# Nanobody swaps against an XRE-family transcriptional regulator

The target was a transcriptional regulator from Negativicutes containing an XRE-family helix-turn-helix domain.

Target sequence: MRLKELRLRQNLNQKDIAKYINKTTQAYSLYERGERDPDSATLILLADFFDVSLDYLLGRTDQSKPTIPPVEKASGDLPQEALDRIEEFKDLMRLKYGKNQ

Starting nanobody, numbered sequentially along the chain: QVQLQESGGGLEQAGDSLRLSCAASGLTVRLYGMGWFRQAPGKEREFVAYIRPVSGRTYYTNSVKGRFTISRDNAKNTVYLQMNSLKPEDTAVYYCARVYPSGLYRDHGAAHYWGQGTQVTVSS

Here is the predicted structure of the unmutated complex.
């Protein structure tokens, strides 16, 4: 997992990332060292925070973002797969963080 | 305590430009998603522009693409909205907010710590 590389490239402290993902600095440090695996919601927040794909974050590819055809058109022009992923992400975030508060 | 303060609004003519500022305290603007929303009279707040944490990649509602630019100055802990080619339809109170989680940036329900807003009025 590329957490340390990404953090250092952006000149960030571990506590900055821990706060974003709602974890202790110690818990984040364990993720960064590979001594503990983050859950799915935490992985999504980490990939979101760094603006990278989940595959890149996990070290499954060397490309930080895939080259994407011009799909930056209006939301109505997005392919169905992209729309499905957006809805899955929203549902996961609502389940984890979207209730109460 | 997080506080956001919008400023820079005013009365403009169609075709003019204006820059809004959002000064933040109690949060670091580089580390969170930040958005601009607007509310015209009798309407709900609507999404205008968003800037991602860290990377700073930007997103816009369709009606402002190519005319508005969201940016941030990390040293001043301030977010900006540069508004070019203003139209009467841009008349609204403009608010900045922190968005979390960042994937919900189009939903004003995911926006928090609203400032008091700054009025922008564009005459034809």
């Amino acid at each position: 997992m590329r957490l340390k590389e990404l953090r250092l490239r952006q000149n960030l402290n571990q506590k900055d990332i821990a706060k974003y993902i709602n974890k202790t600095t110690q818990a984040y440090s364990l993720y960064e060292r590979g001594e503990r695996d983050p859950d799915s919601a935490t992985l999504i927040l980490l990939a979101d925070f760094f603006d990278v794909s989940l595959d890149y974050l996990l070290g499954r590819t060397d490309q930080s973002k895939p080259t994407i055809p011009p799909v930056e058109k209006a939301s109505g022009d997005l392919p169905q797969e992209a729309l499905d992923r957006i809805e899955e992400f929203k549902d996961l975030m609502r389940l984890k963080y979207g209730k109460n508060q | 305590q997080v506080q956001l303060q919008e400023s820079g609004g005013g009365l403009e003519q169609a075709g003019d430009s204006l820059r809004l500022s959002c000064a933040a305290s109690g949060l670091t603007v580089r580390l969170y998603g930040m958005g601009w929303f607007r509310q015209a009279p009798g309407k709900e707040r609507e999404f205008v522009a968003y800037i991602r944490p860290v990377s700073g990649r930007t997103y816009y509602t369709n009606s402002v693409k190519g005319r508005f630019t969201i940016s941030r100055d990390n040293a001043k802990n301030t977010v900006y909205l540069q508004m070019n080619s203003l139209k009467p339809e841009d008349t609204a109170v403009y608010y900045c907010a922190r968005v979390y989680p960042s994937g919900l940036y189009r939903d004003h329900g995911a926006a928090h710590y609203w400032g008091q807003g700054t009025q922008v009025t564009v005459s034809s």

Binding effects were judged from predicted complexes, so structures and outcomes alike were computed rather than measured.

## R52Y

The first mutant, R52Y in CDR2, was a large regression from the starting design in predicted binding. Arg52 had formed salt bridges with the target's Asp48 and Asp51 and hydrogen-bonded to the Asp48 backbone. Tyrosine kept only the packing against Asp51, and the binder shifted, losing contacts in CDR1 and CDR3. A neutral ring was presumably a poor substitute for a positive charge on this acidic patch.

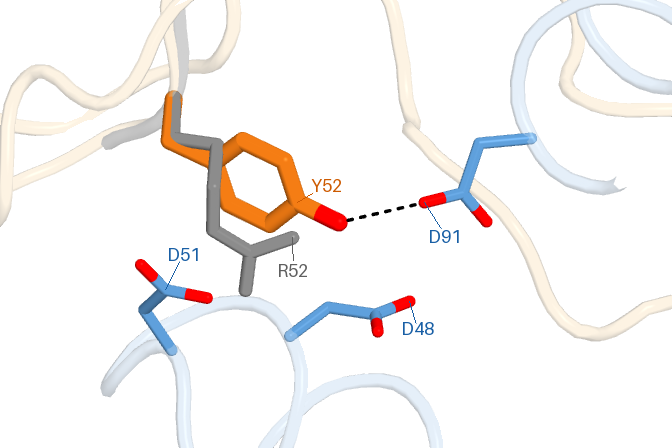
R52Y near target Asp48 and Asp51, with the old side chain gray, the new one orange and target residues blue. In every panel, a dashed line is a polar contact in that particular model; only those that persist from model to model count as bonds in the text.

## P53Y

Relative to the working design, still the starting sequence, P53Y was predicted to bind far worse. Pro53 in CDR2 had nestled against the target's Tyr20 and Phe49, whereas the mutant could not be placed reliably. I suspect tyrosine was too large there, though losing proline's constraint on the loop may also have mattered.

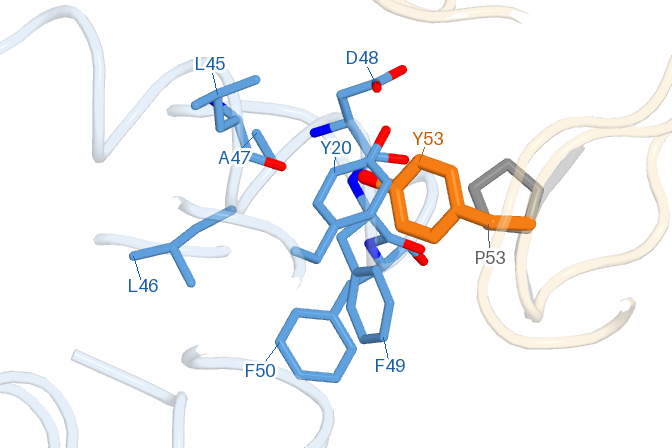
P53Y among target residues including Tyr20, Leu45 and Phe49.

## R57T

Introducing R57T in CDR2 brought a decline in modelled binding. Arg57 had made a salt bridge with the target's Asp51 while lying near the like charge of its Lys65. Threonine removed that possible repulsion but offered Asp51 only a hydrogen bond. Elsewhere, binder Ser102 lost its bond to target Asp48, and a new salt bridge from binder Asp107 to target Arg94 apparently did not compensate.

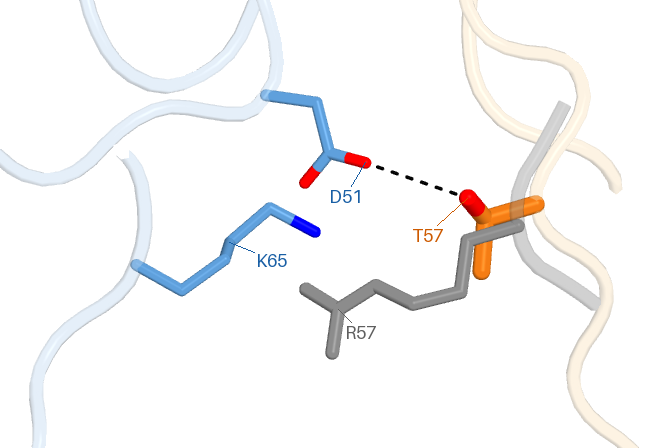
R57T beside target Asp51 and Lys65.

## R57N

My read on R57N was a large loss in predicted affinity. Asparagine, like threonine, replaced the salt bridge to target Asp51 with a hydrogen bond, and binder Ser102 again let go of target Asp48. This time the binder also moved, which may bear on the larger penalty.

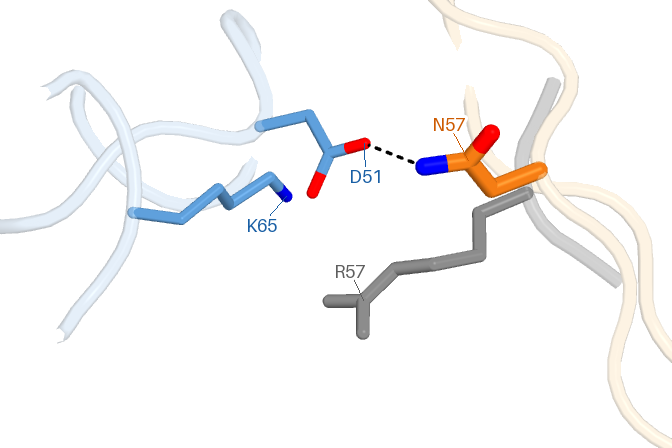
R57N with the target's Asp51 and Lys65.

## R57L

The thing to know about R57L is that it greatly weakened the computed interaction. Leucine has nothing polar to offer a carboxylate, and it only grazed the target's Asp51 and Lys65. Its neighbours suffered as the pose changed: binder Pro53 came off target Phe49, and binder Ser55 lost its hydrogen bond to Asp51.

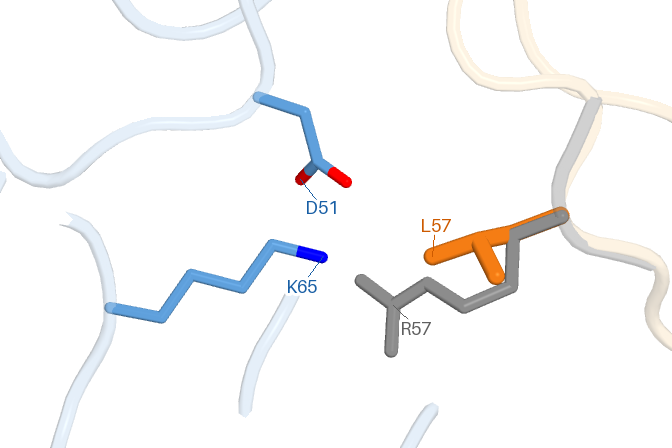
R57L near target Asp51 and Lys65.

## R57Q

Next came R57Q, and predicted binding was sharply diminished by it. Glutamine is long and polar, yet it scarcely reached target Asp51, and the repositioned CDR3 lost its packing against target Met93 and Lys90. With every neutral replacement faring worse, I inferred that Arg57's salt bridge outweighed any repulsion from target Lys65.

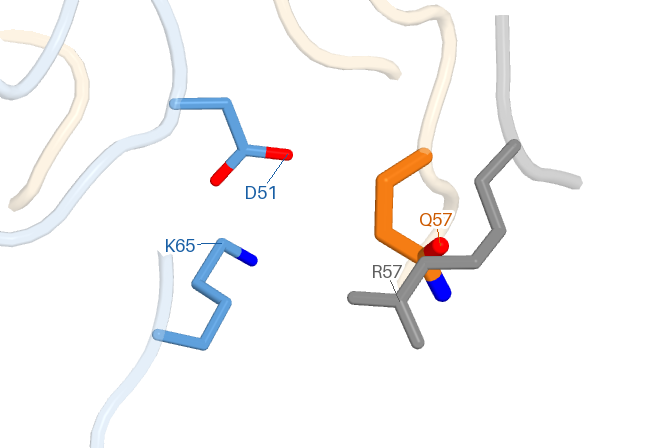
R57Q alongside target Asp51 and Lys65.

## S102A

The S102A mutant, in CDR3, was a predicted regression from the working design. Ser102 had hydrogen-bonded to target Asp48, while alanine merely brushed target Ile86 in an altered pose. Binder Tyr100 lost its hold on target Tyr20, and binder Pro101 moved from target Met93 to Asp48. Which of these changes carried the cost was unclear.

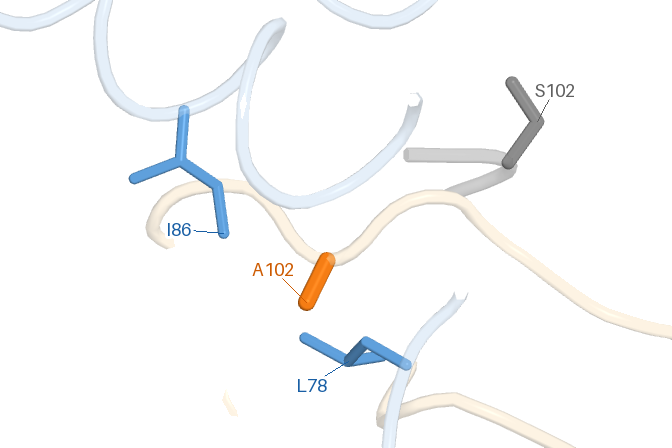
S102A with target Leu78 and Ile86.

## V54Y

Compared with the working design, V54Y was expected to bind far worse. Val54 in CDR2 had rested against the target's Gln10 and Phe49, and with tyrosine no trustworthy binding arrangement emerged. The likely reading is that a spot suited to a compact hydrophobic group could not take an aromatic ring.

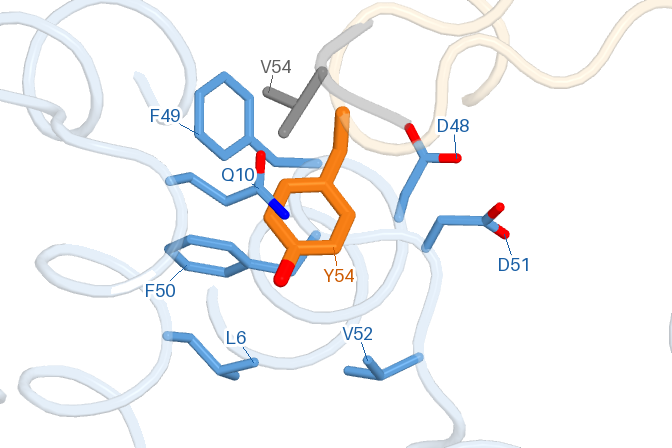
V54Y among target residues including Leu6, Gln10 and Phe49.

## S102N

Putting in S102N gave a decline in computed binding. Asparagine hydrogen-bonded to the target's Tyr20 in place of its Asp48. The binder shifted, and its Pro101 and Leu104 left target Met93 and Lys90. Finding a new polar partner was apparently not enough to justify the larger side chain.

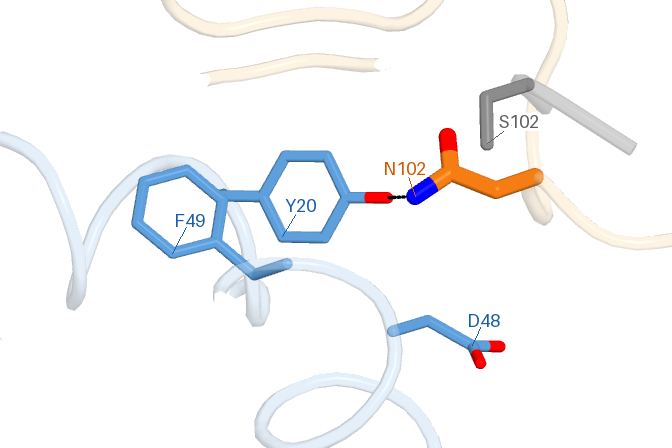
S102N near target Tyr20, Asp48 and Phe49.

## S102G

I read S102G as a gain in predicted affinity, and this mutant became the working design. Glycine gave up serine's hydrogen bond and lay only lightly against the target's Tyr20, Leu45 and Asp48. In the new pose, binder Pro101 left target Met93 and settled on Tyr20, from which binder Tyr100 disengaged.

Alanine had shed much the same contacts with the opposite result, so those losses alone could not explain either outcome. Glycine's minimal size or backbone freedom probably let CDR3 sit in a way the other residues did not allow.

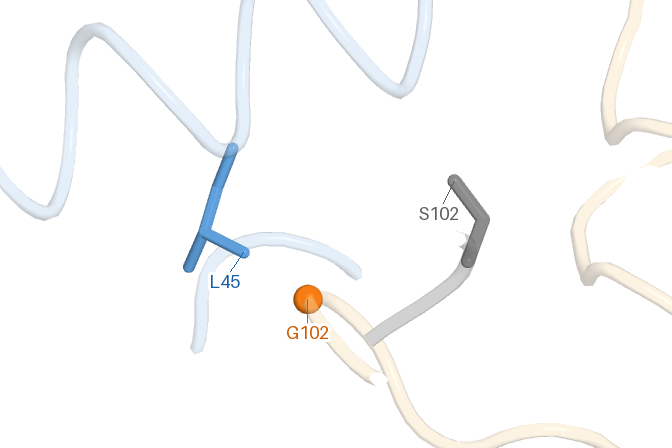
S102G beside target Leu45.

## L104D

The point about L104D is that it strengthened the modelled interaction, and it was carried forward with S102G. Leu104 in CDR3 had originally touched target Lys90, but by now it had no stable partner, and neither did aspartate. The pose moved, but the contacts did not explain the gain. An unused hydrophobic side chain may simply have been better replaced by one comfortable in water.

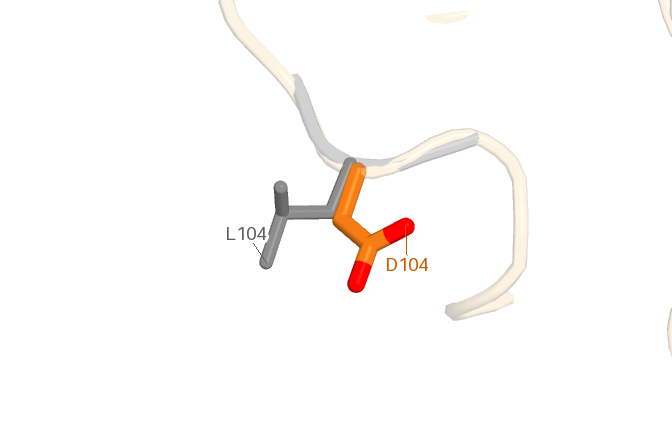
The L104D swap in the binder's CDR3.

## V99L

With V99L, predicted binding was essentially unaffected. Neither valine nor leucine at this CDR3 position made lasting contact with the target, so a conservative swap plausibly had little to disturb, even though the pose shifted. The working design kept Val99.

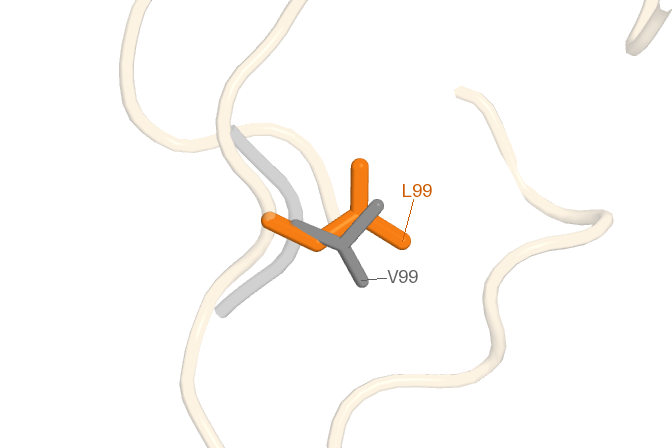
The V99L swap in the binder's CDR3.

## P101H

The P101H mutant was a large step back from the working design in computed binding. Pro101 had leaned on target Tyr20. Histidine kept that packing in a shifted pose, added a hydrogen bond to the Tyr20 backbone and reached target Leu45. Those contacts did not account for the loss; perhaps proline's value lay in shaping CDR3 next to the flexible Gly102.

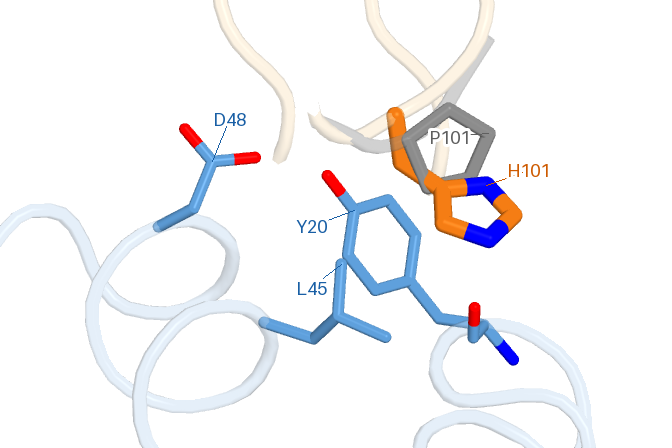
P101H with target Tyr20, Leu45 and Asp48.

## S55N

Relative to the working design, S55N in CDR2 was predicted to bind worse. Serine and asparagine both packed against target Asp51 and hydrogen-bonded to it, so the contacts offered no clear reason. The binder did move, possibly to make room for the longer side chain.

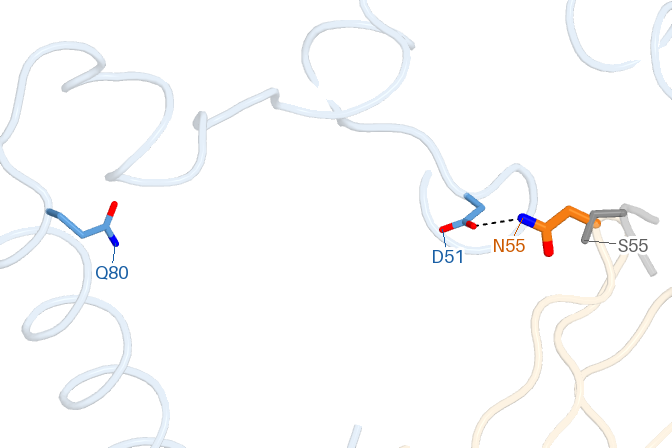
S55N near target Asp51 and Gln80.

## R52V

Introducing R52V produced a steep decline in modelled binding. Valine still touched target Asp51, but the salt bridges to Asp48 and Asp51 disappeared, along with the bond to the Asp48 backbone. Binder Arg57 gained packing against Asp51 as the pose changed, without rescuing it. Small and large neutral replacements had now both fared badly, pointing to arginine's charge and hydrogen bonding.

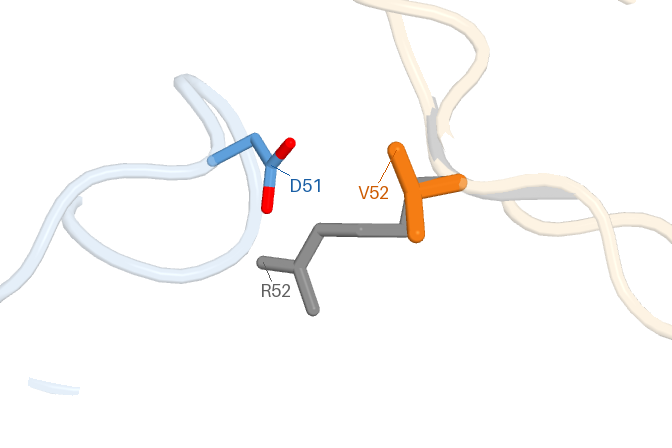
R52V beside target Asp51.

## L31I

My read on L31I, in CDR1, was a loss in predicted affinity. Leu31 lay against target Asp16 in the working design. Isoleucine kept that contact and also reached target Phe49, so lost packing was not the explanation. Branching nearer the backbone may have nudged the binder into a less favorable pose.

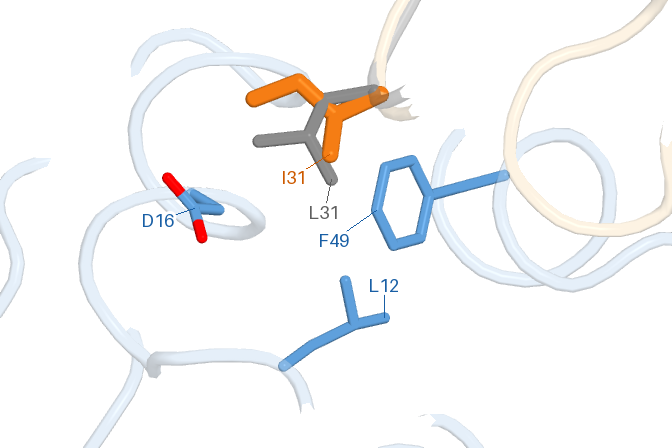
L31I with target Leu12, Asp16 and Phe49.

## R30V

What mattered about R30V is that it severely weakened the computed interaction. Arg30 in CDR1 had hydrogen-bonded to both the side chain and the backbone of target Gln10. Valine's short, nonpolar side chain can do neither, which may be why the mutant had no dependable placement on the target.

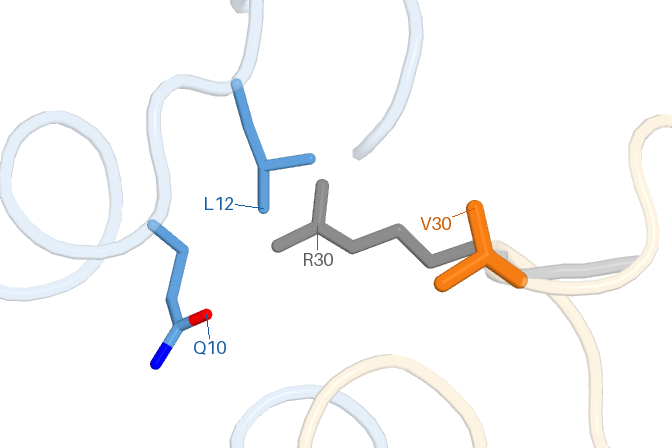
R30V near target Gln10 and Leu12.

## Y100E

When Y100E was examined, predicted binding was enhanced, and the swap joined the working design. Tyr100 in CDR3 had started out against the target's Tyr20 and Leu45 but no longer had a consistent partner. Glutamate found none either, although the pose changed, so no direct contact explained the gain. As at binder position 104, an acidic residue may have suited an unengaged part of the loop better than a more hydrophobic one.

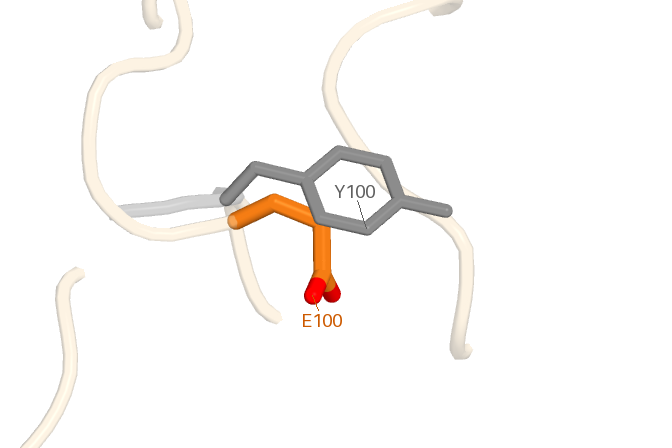
The Y100E swap in the binder's CDR3.

## P101G

The P101G mutant was a regression from the working design in modelled binding. Proline's packing on target Tyr20 gave way to glancing contact with the target's Tyr20, Leu45 and Asp48 as the binder shifted. Taken with the histidine result, this suggested that proline supplied a useful combination of compact packing and backbone rigidity.

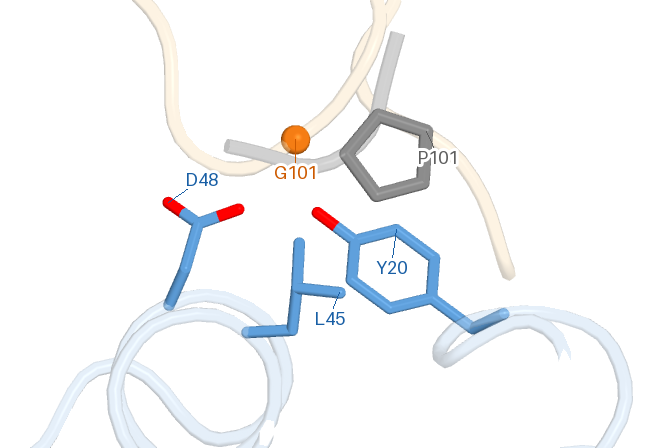
P101G alongside target Tyr20, Leu45 and Asp48.

## Y100E, S102G and L104D together

The best design overall carried Y100E, S102G and L104D, all in CDR3. It was predicted to bind far better than the starting nanobody, and its interface was modelled with confidence.

Final sequence: QVQLQESGGGLEQAGDSLRLSCAASGLTVRLYGMGWFRQAPGKEREFVAYIRPVSGRTYYTNSVKGRFTISRDNAKNTVYLQMNSLKPEDTAVYYCARVEPGGDYRDHGAAHYWGQGTQVTVSS

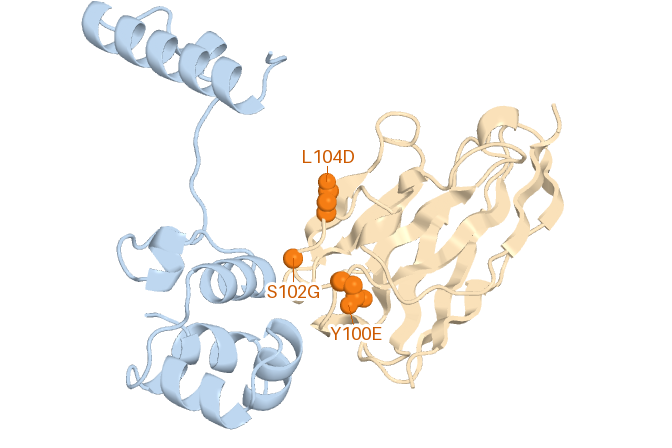
The whole final complex, with the target pale blue, the binder pale orange and the swaps Y100E, S102G and L104D marked by orange spheres.

## What this target wants from a binder

The predictions favored an interface carried mainly by CDR1 and CDR2. Around the target's Asp51, they called for positive charge from binder Arg52 and Arg57 and a small hydrogen-bonding residue, Ser55. In the final complex Arg52 also held the backbone of target Asp48, though it no longer formed a salt bridge there. Target Gln10 was served by a long hydrogen-bond donor, binder Arg30.

Against the target's aromatic Tyr20 and Phe49, the predictions favored compact nonpolar residues: binder Pro53 on both, Val54 on Phe49 and Pro101 on Tyr20. Binder Tyr32 also lay against Tyr20 but was never varied, and binder Leu31 was preferred to isoleucine beside target Asp16. In CDR3, glycine was favored at 102 and acidic residues at 100 and 104, the latter tested only with Gly102 present and apparently acting indirectly.

The swaps to avoid, by these predictions, were those that neutralized the interface arginines, put tyrosine at binder position 53 or 54, enlarged Ser55 or replaced Pro101. Extra contacts alone were a poor guide to better predicted binding.